# Reading mutations in a minibinder against YtfE

The target is YtfE from Paenibacillus, an iron-sulfur cluster repair protein of the RIC family. The site considered here spans several helices and two loop regions, with hydrophobic and aromatic side chains lying among charged ones.

Target sequence: MIVLDMVMNLLIDSCPSYKERSENYMKENYEEGEERLLYMEMSDLAEHIVAMYKNNQTDEFDKLFETIELLHTDGDRDVRVLASVGLLEDIQNHILRDEKLTLSAFETHLGSVSLEWWTHLINAWEGKSDYFGGPIKN

Starting binder, 74 residues: SLEEIREAVKNGDDLRKILVSAEQAFAAAVVGHNDIEKQEEVLEIVEILKKLYPDSPKVRKLYGRVFNILERRK

The two are predicted to dock like this:
Amino acid sequence: MIVLDMVMNLLIDSCPSYKERSENYMKENYEEGEERLLYMEMSDLAEHIVAMYKNNQTDEFDKLFETIELLHTDGDRDVRVLASVGLLEDIQNHILRDEKLTLSAFETHLGSVSLEWWTHLINAWEGKSDYFGGPIKN
Amino acid sequence: SLEEIREAVKNGDDLRKILVSAEQAFAAAVVGHNDIEKQEEVLEIVEILKKLYPDSPKVRKLYGRVFNILERRK
């Protein structure tokens, strides 16, 4: 069972290019012993991921999106919410701000559970559903 | 709970813990049935924090995230 404290380390392990950026983020945004704002951290990672795509630097994507899938399949409730409403939604938001990008560009990289959450988020944004995420297992 | 977060703000509790709780409460209000009323309650709380801590970059960032997500869902 993946818990919140494990999430960023797992993501960095599968996306080594983010390591230096993550270290700078931690230095700039936290003092020693400060509690982390994980949703803000996901937003910074989402920006990095979209930048990688725009620069054709997608060699890490297979492992990265496999880890995102693992967060959805093996994560506890808080991890699954963070991975979808935090990370996936922020990736969508960055894509939508760039006229040259489309949501479909990332869909081929998503595992089946990740794609289900991704699609639910899109449907909710488009007014096709009031439901924003997949069911949270009890 | 949102009531506990409001009380923590009133008591001047640790801002870092308040921000973590507010962030989590917003995510929970989104997941499932998109509880707009609870999302607006979190926005109200963060607006109070913005007045109390006008120089806090973390408060400003959280406000921006909450405000933007609510605006997109309208």

All structures and binding effects described here are computed predictions, and none is an experimental measurement. Each mutant is made from, and compared with, the best design so far, called the reference. Residues belong to the binder unless marked as the target's.

## H33->Y

What is your verdict on H33->Y: a help, a hindrance, or neither for binding?

Prediction: Neither, really. Loop residue H33 only grazes target D130 and Y131, and tyrosine only grazes target D130. Elsewhere, K61 loses its hydrogen bond to target N29. The larger ring seems to find nothing to grip, and the starting design remains the reference.

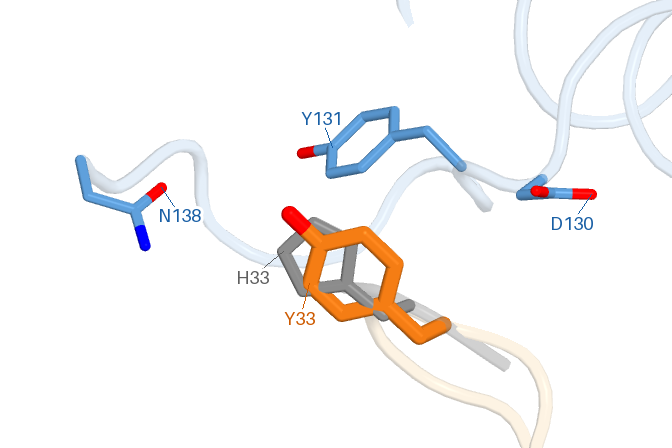
H33->Y near target D130 and Y131, with the old side chain gray, the new one orange and target residues blue. Dashes in these pictures mark polar contacts in a single prediction; the text counts only contacts that most of the models share.

## R16->E + R72->K

Does the R16->E + R72->K mutant lose or gain affinity relative to the reference?

Prediction: Neither gain nor loss. In helix 2, E16 rests against target E34 as arginine does, but brings two negative charges together. In helix 4, K72 keeps the contacts with target N93 and W125, avoids arginine's closeness to the positive target R97, and forms a salt bridge with target E89. A cost and a benefit may cancel, and neither mutation is kept.

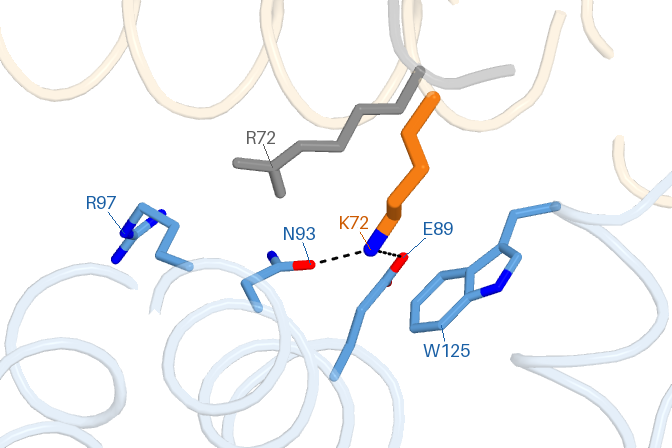
R72->K among target E89, N93, R97 and W125.

## R16->N + K58->L

In terms of binding, is R16->N + K58->L an improvement or a regression?

Prediction: A large improvement. N16 stays against target E34 and adds a hydrogen bond to the backbone of target E35. In helix 4, L58 gives up lysine's salt bridge with target E34 and its hydrogen bond to the target N29 backbone, while still touching target N29, Y30 and L37.

A short amide suits an exposed backbone, and leucine can cover nonpolar surface without the cost of burying a charge. Either could explain the gain. Both enter the reference.

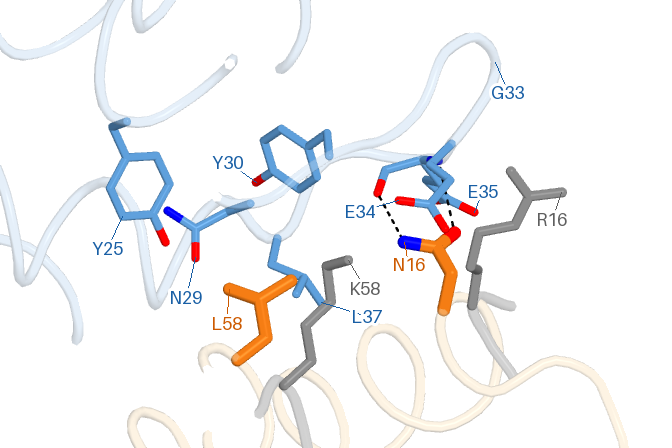
R16->N and K58->L beside target N29, Y30, E34, E35 and L37.

## N16->G + V31->M

Would N16->G + V31->M bind the target any differently from the reference?

Prediction: Yes, far more weakly. G16 loses the hydrogen bond to target E35 and makes only glancing contact. In the binder's loop, M31 keeps valine's contacts with target V81 and V85 and reaches target W117 and G133. Glycine may loosen helix 2 as well as remove an anchor, or methionine may crowd its surroundings. The pair is dropped.

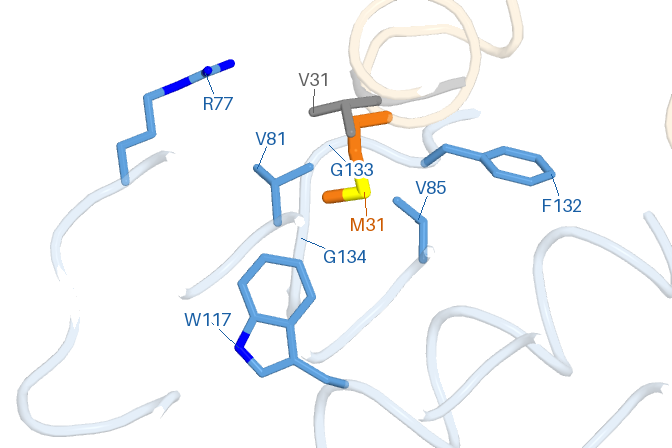
V31->M with target V81, V85, W117 and G133.

## L19->R + R72->Y

In what direction, if any, would L19->R + R72->Y move binding?

Prediction: Sharply downward. In the reference, L19 of helix 2 lies against target L37, and R72 against target L96 and W125. The mutant cannot be placed reliably on the target, so its contacts are unknown. Putting a charge into a leucine-to-leucine contact is a plausible cause, though the tyrosine may contribute. Neither is kept.

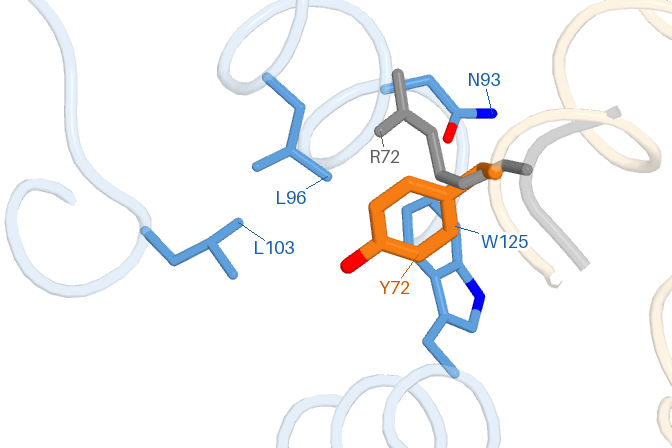
R72->Y, laid onto the reference's pose, near target N93, L96 and W125.

## K61->I + R73->K

Is K61->I + R73->K a help, a hindrance, or neither for binding?

Prediction: A major hindrance. Both positions lie in helix 4. I61 trades a hydrogen bond to target N29 for contact with target M40. K73 touches target W125 but loses arginine's salt bridge with target E89 and its contact with target F132.

G32 and N34 also lose their hold on target F132, which suggests that this end of the interface loosens. The blame cannot be divided from this mutant alone, and the reference stands.

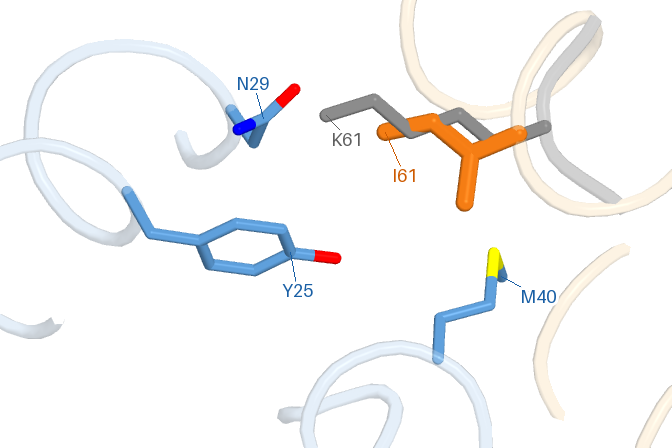
K61->I near target Y25, N29 and M40.

## G32->Y + L58->V

Can you tell whether G32->Y + L58->V loses or gains affinity?

Prediction: It loses affinity. In the loop, Y32 leans on target R77 and V81, but glycine's backbone hydrogen bond with target F132 disappears. The shorter V58 keeps target N29 and loses target Y30 and L37. A bulky ring may reshape the loop, although the two effects are not separated here. Both mutations are set aside.

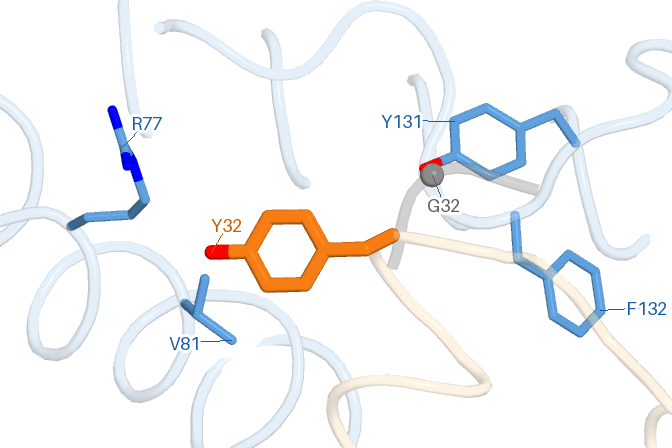
G32->Y with target R77, V81, Y131 and F132.

## R73->S

For binding, is R73->S an improvement or a regression over the reference?

Prediction: A regression. Arginine pairs with target E89 and lies against target F132, whereas serine makes no lasting contact. Neighboring R72 also leaves target L96. Serine is probably too short to serve this acidic and aromatic patch, so R73 stays.

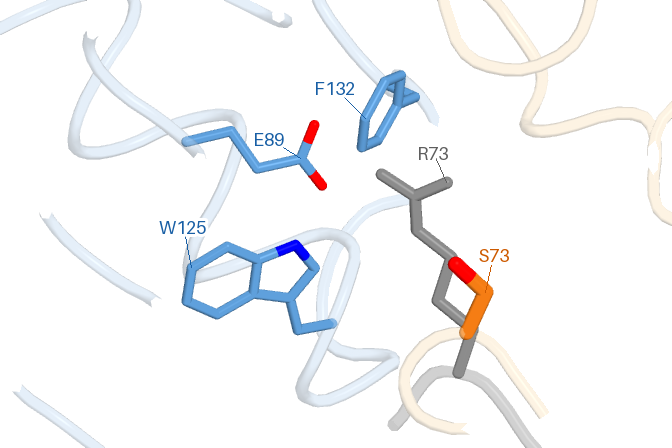
R73->S near target E89, W125 and F132.

## K61->R

Would K61->R change how strongly the binder holds the target?

Prediction: No, essentially not. Arginine replaces the hydrogen bond to target N29 with a salt bridge to target D44 and contacts with target Y25 and M40. Meanwhile, R65 loses contact with target Y39. The exchange appears to be even, so a new salt bridge need not mean a gain. The reference keeps K61.

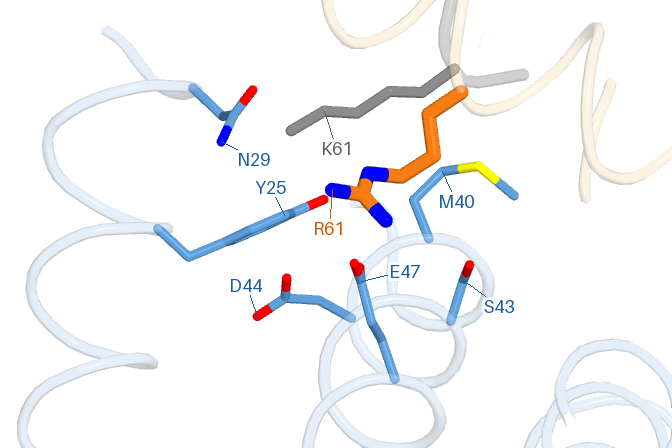
K61->R among target Y25, N29, M40 and D44.

## V30->R

Which way, if any, would V30->R move binding?

Prediction: Upward. At the end of helix 2, valine touches target V85 and F132. Arginine keeps the latter contact and forms a salt bridge with target E89, which R73 gives up. I69 gains contact with target W125, while R65 and R72 lose target Y39 and L96, respectively.

Arginine probably fits because its long stem can lie against a ring while its tip meets an acid. R30 joins the reference.

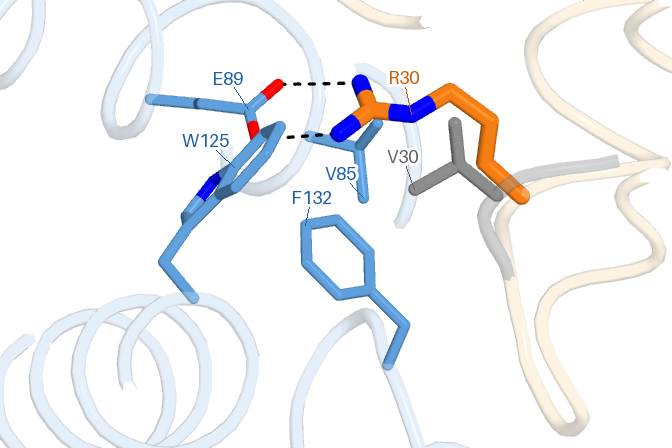
V30->R with target V85, E89, W125 and F132.

## I69->Y + R72->V

How would you judge I69->Y + R72->V for binding: a help, a hindrance, or neither?

Prediction: Neither, really. In helix 4, Y69 retains contact with target W125, touches target E89 and hydrogen-bonds to target D90 and N93. V72 loses arginine's contacts with target N93 and W125. Elsewhere, V31 gains a backbone hydrogen bond with target G133. Tyrosine may simply take over the work of R72, and the pair is not adopted.

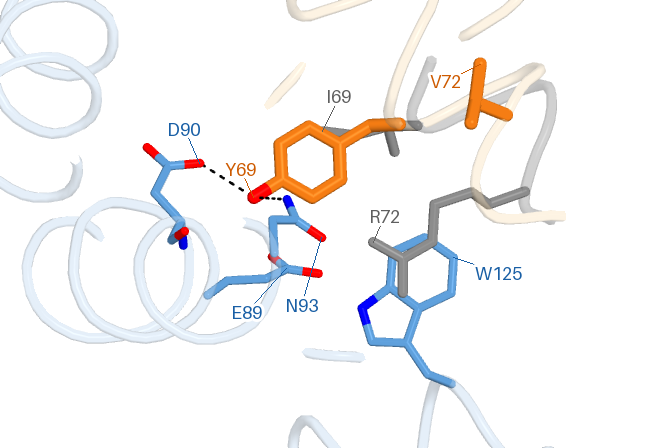
I69->Y and R72->V facing target E89, D90, N93 and W125.

## R65->Y

Relative to the reference, does R65->Y lose or gain affinity?

Prediction: It gains affinity. This helix 4 position keeps its contact with target M40 but loses a salt bridge with target D90 and a hydrogen bond to the target V85 backbone. V31 gains a backbone hydrogen bond with target G133, and K61 swaps its hydrogen bond to target N29 for contact with target Y25.

The contacts do not readily explain the gain; perhaps a ring is cheaper to bury beside methionine than a charge is. Y65 is carried forward.

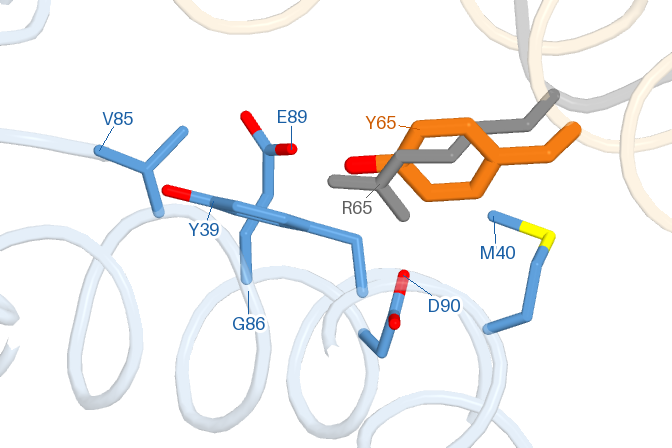
R65->Y near target Y39, M40, V85 and D90.

## A27->I + G32->E

Is A27->I + G32->E an improvement or a regression in binding?

Prediction: An improvement. In helix 2, I27 meets target Y39 as alanine does, with more nonpolar surface to offer. Where G32 only brushes target D130 and Y131, E32 forms a salt bridge with target R77. R30 settles against target F132, while E23 loses a hydrogen bond to the target L38 backbone. Fuller packing, charge pairing or both may be responsible, and both mutations enter the reference.

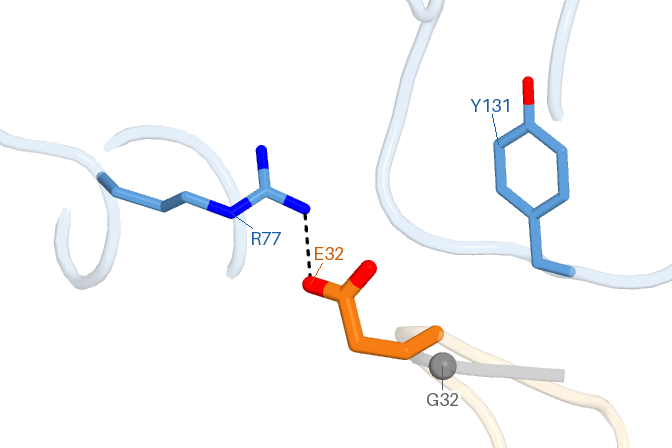
G32->E beside target R77 and Y131.

## V31->R + L58->I

Would V31->R + L58->I bind any differently from the reference?

Prediction: No, essentially no differently. R31 keeps valine's contact with target V81 and backbone bond with target G133. It pairs with target D78 but also approaches target R77, so attraction and repulsion may offset each other.

I58 exchanges target Y30 for target L37 and M40, and its backbone hydrogen-bonds to target N29. K61 also reaches target M40. The reference is unchanged.

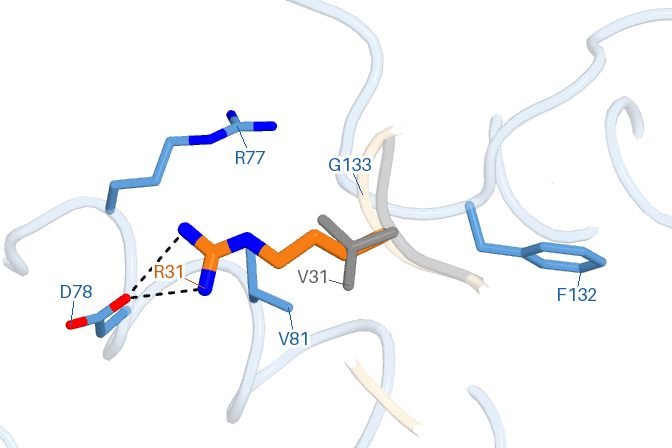
V31->R with target R77, D78, V81 and G133.

## L58->I

In what direction, if any, would L58->I alone move binding?

Prediction: No direction; it stays put. Isoleucine again leaves target Y30, reaches target L37 and M40, and bonds through its backbone to target N29. The two hydrophobic isomers seem interchangeable, which suggests that V31->R is also close to neutral in the previous mutant. L58 stays.

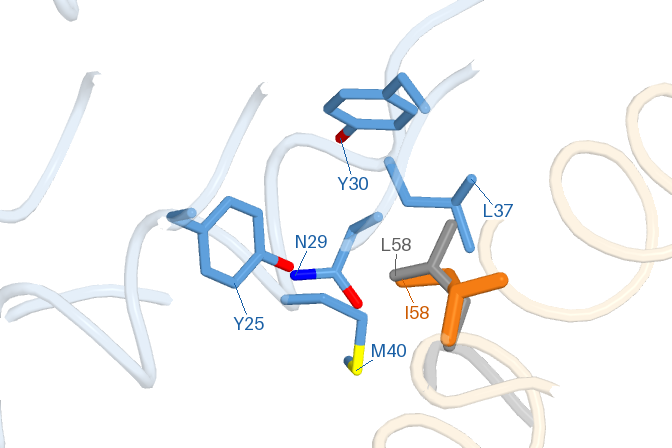
L58->I among target N29, Y30, L37 and M40.

## K61->V + N68->Q

What is your verdict on K61->V + N68->Q: a help to binding, a hindrance, or neither?

Prediction: Neither. V61 touches target M40 in place of target Y25 and N29. Further along helix 4, Q68 turns asparagine's faint contact with target R97 into a hydrogen bond. Such a bond may be worth little when water can serve both partners equally well. Neither mutation is kept.

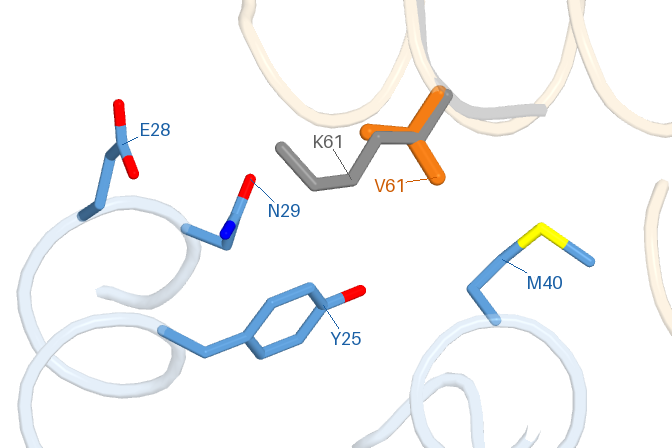
K61->V near target Y25, N29 and M40.

## N34->E

Does the N34->E mutant lose or gain affinity?

Prediction: Neither gain nor loss. At this loop position, both residues lie against target F132 and share a backbone hydrogen bond with target D130, although V31 loses some packing against target G133. A bond between backbones needs no particular side chain, which may explain the tolerance. N34 remains.

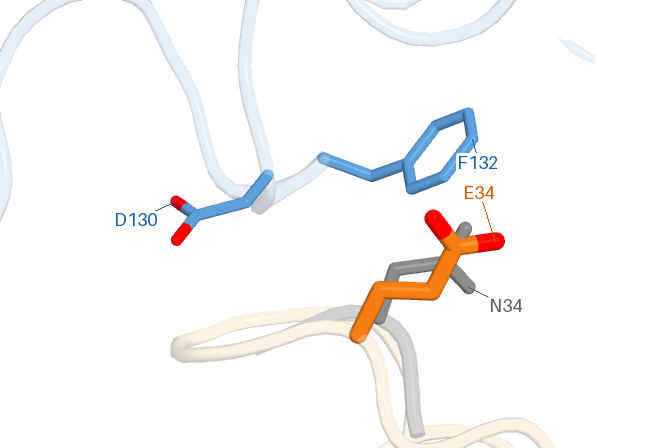
N34->E beside target D130 and F132.

## K61->H

In terms of binding, is K61->H an improvement or a regression?

Prediction: Neither; it performs on par. Lysine touches target Y25 and N29, whereas histidine touches target Y25 and M40 and hydrogen-bonds to target Y25 and S43. This position seems to offer several sets of contacts of similar worth, and the reference keeps lysine.

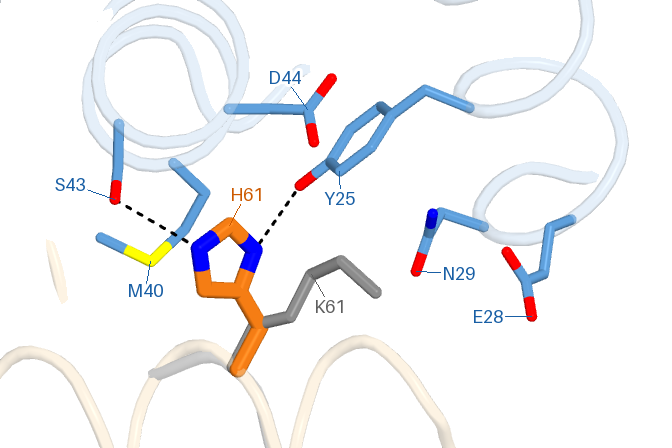
K61->H with target Y25, N29, M40 and S43.

## L58->V

Would L58->V leave the binder holding the target any differently?

Prediction: No, essentially no differently. Valine stays against target N29 and trades target Y30 for target L37, so a smaller hydrophobic residue apparently suffices. This points to tyrosine as the likelier problem in G32->Y + L58->V, though the reference has changed since that mutant. L58 is retained.

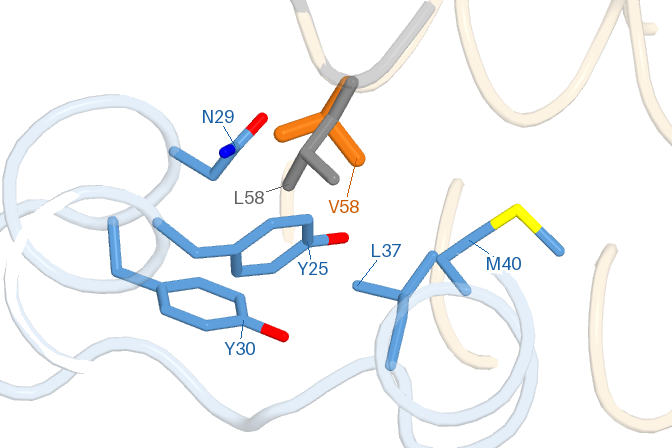
L58->V near target N29, Y30 and L37.

## The resulting design

The best design overall is the reference established by A27->I + G32->E. Relative to the start, it carries R16->N + A27->I + V30->R + G32->E + K58->L + R65->Y. It is predicted to bind far better than the start, and its interface is modelled with confidence.

Final sequence: SLEEIREAVKNGDDLNKILVSAEQAFIAARVEHNDIEKQEEVLEIVEILKKLYPDSPLVRKLYGYVFNILERRK

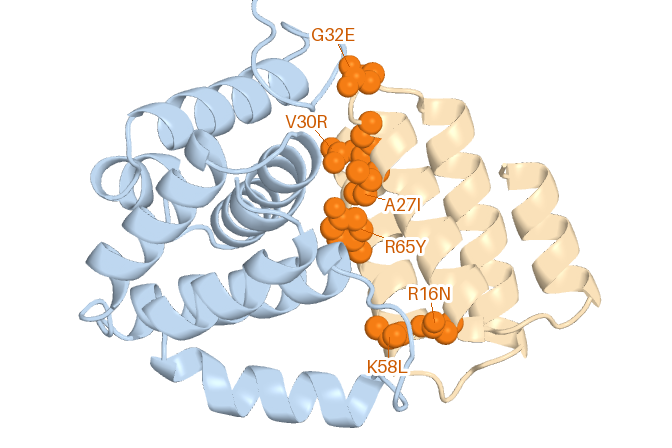
The final complex, with the target pale blue, the binder pale orange and the side chains that differ from the start as orange spheres.

## What this target wants from a binder

The predictions favor hydrophobic cover for target Y30, L37, Y39 and M40. Helix 2 supplies L19, V20 and I27, and helix 4 supplies L58, L62 and Y65. Leucine, isoleucine and valine serve about equally at 58, and tyrosine is preferred to arginine at 65. Beside this patch, N16 and E23 offer polar side chains to the target's backbone. The support for N16, I27 and E32, and for replacing K58, comes from paired mutations, so their individual shares are uncertain.

Across the rest of the site, the predictions favor matched charges and contact with the target's aromatic rings. Arginine at 30 meets target E89 and F132, glutamate at 32 meets target R77, and I69, R72 and R73 gather around target W125. The backbone at 30, 31 and 34 hydrogen-bonds to the target loop running from D130 to G133. Position 61 accepts several side chains and 34 accepts glutamate, without predicted gain.

The clearest change to avoid is shortening R73 to serine. The predictions also disfavor pairs that include glycine at 16, arginine at 19, tyrosine at 32 or lysine at 73, although in each case the accompanying mutation may share the blame.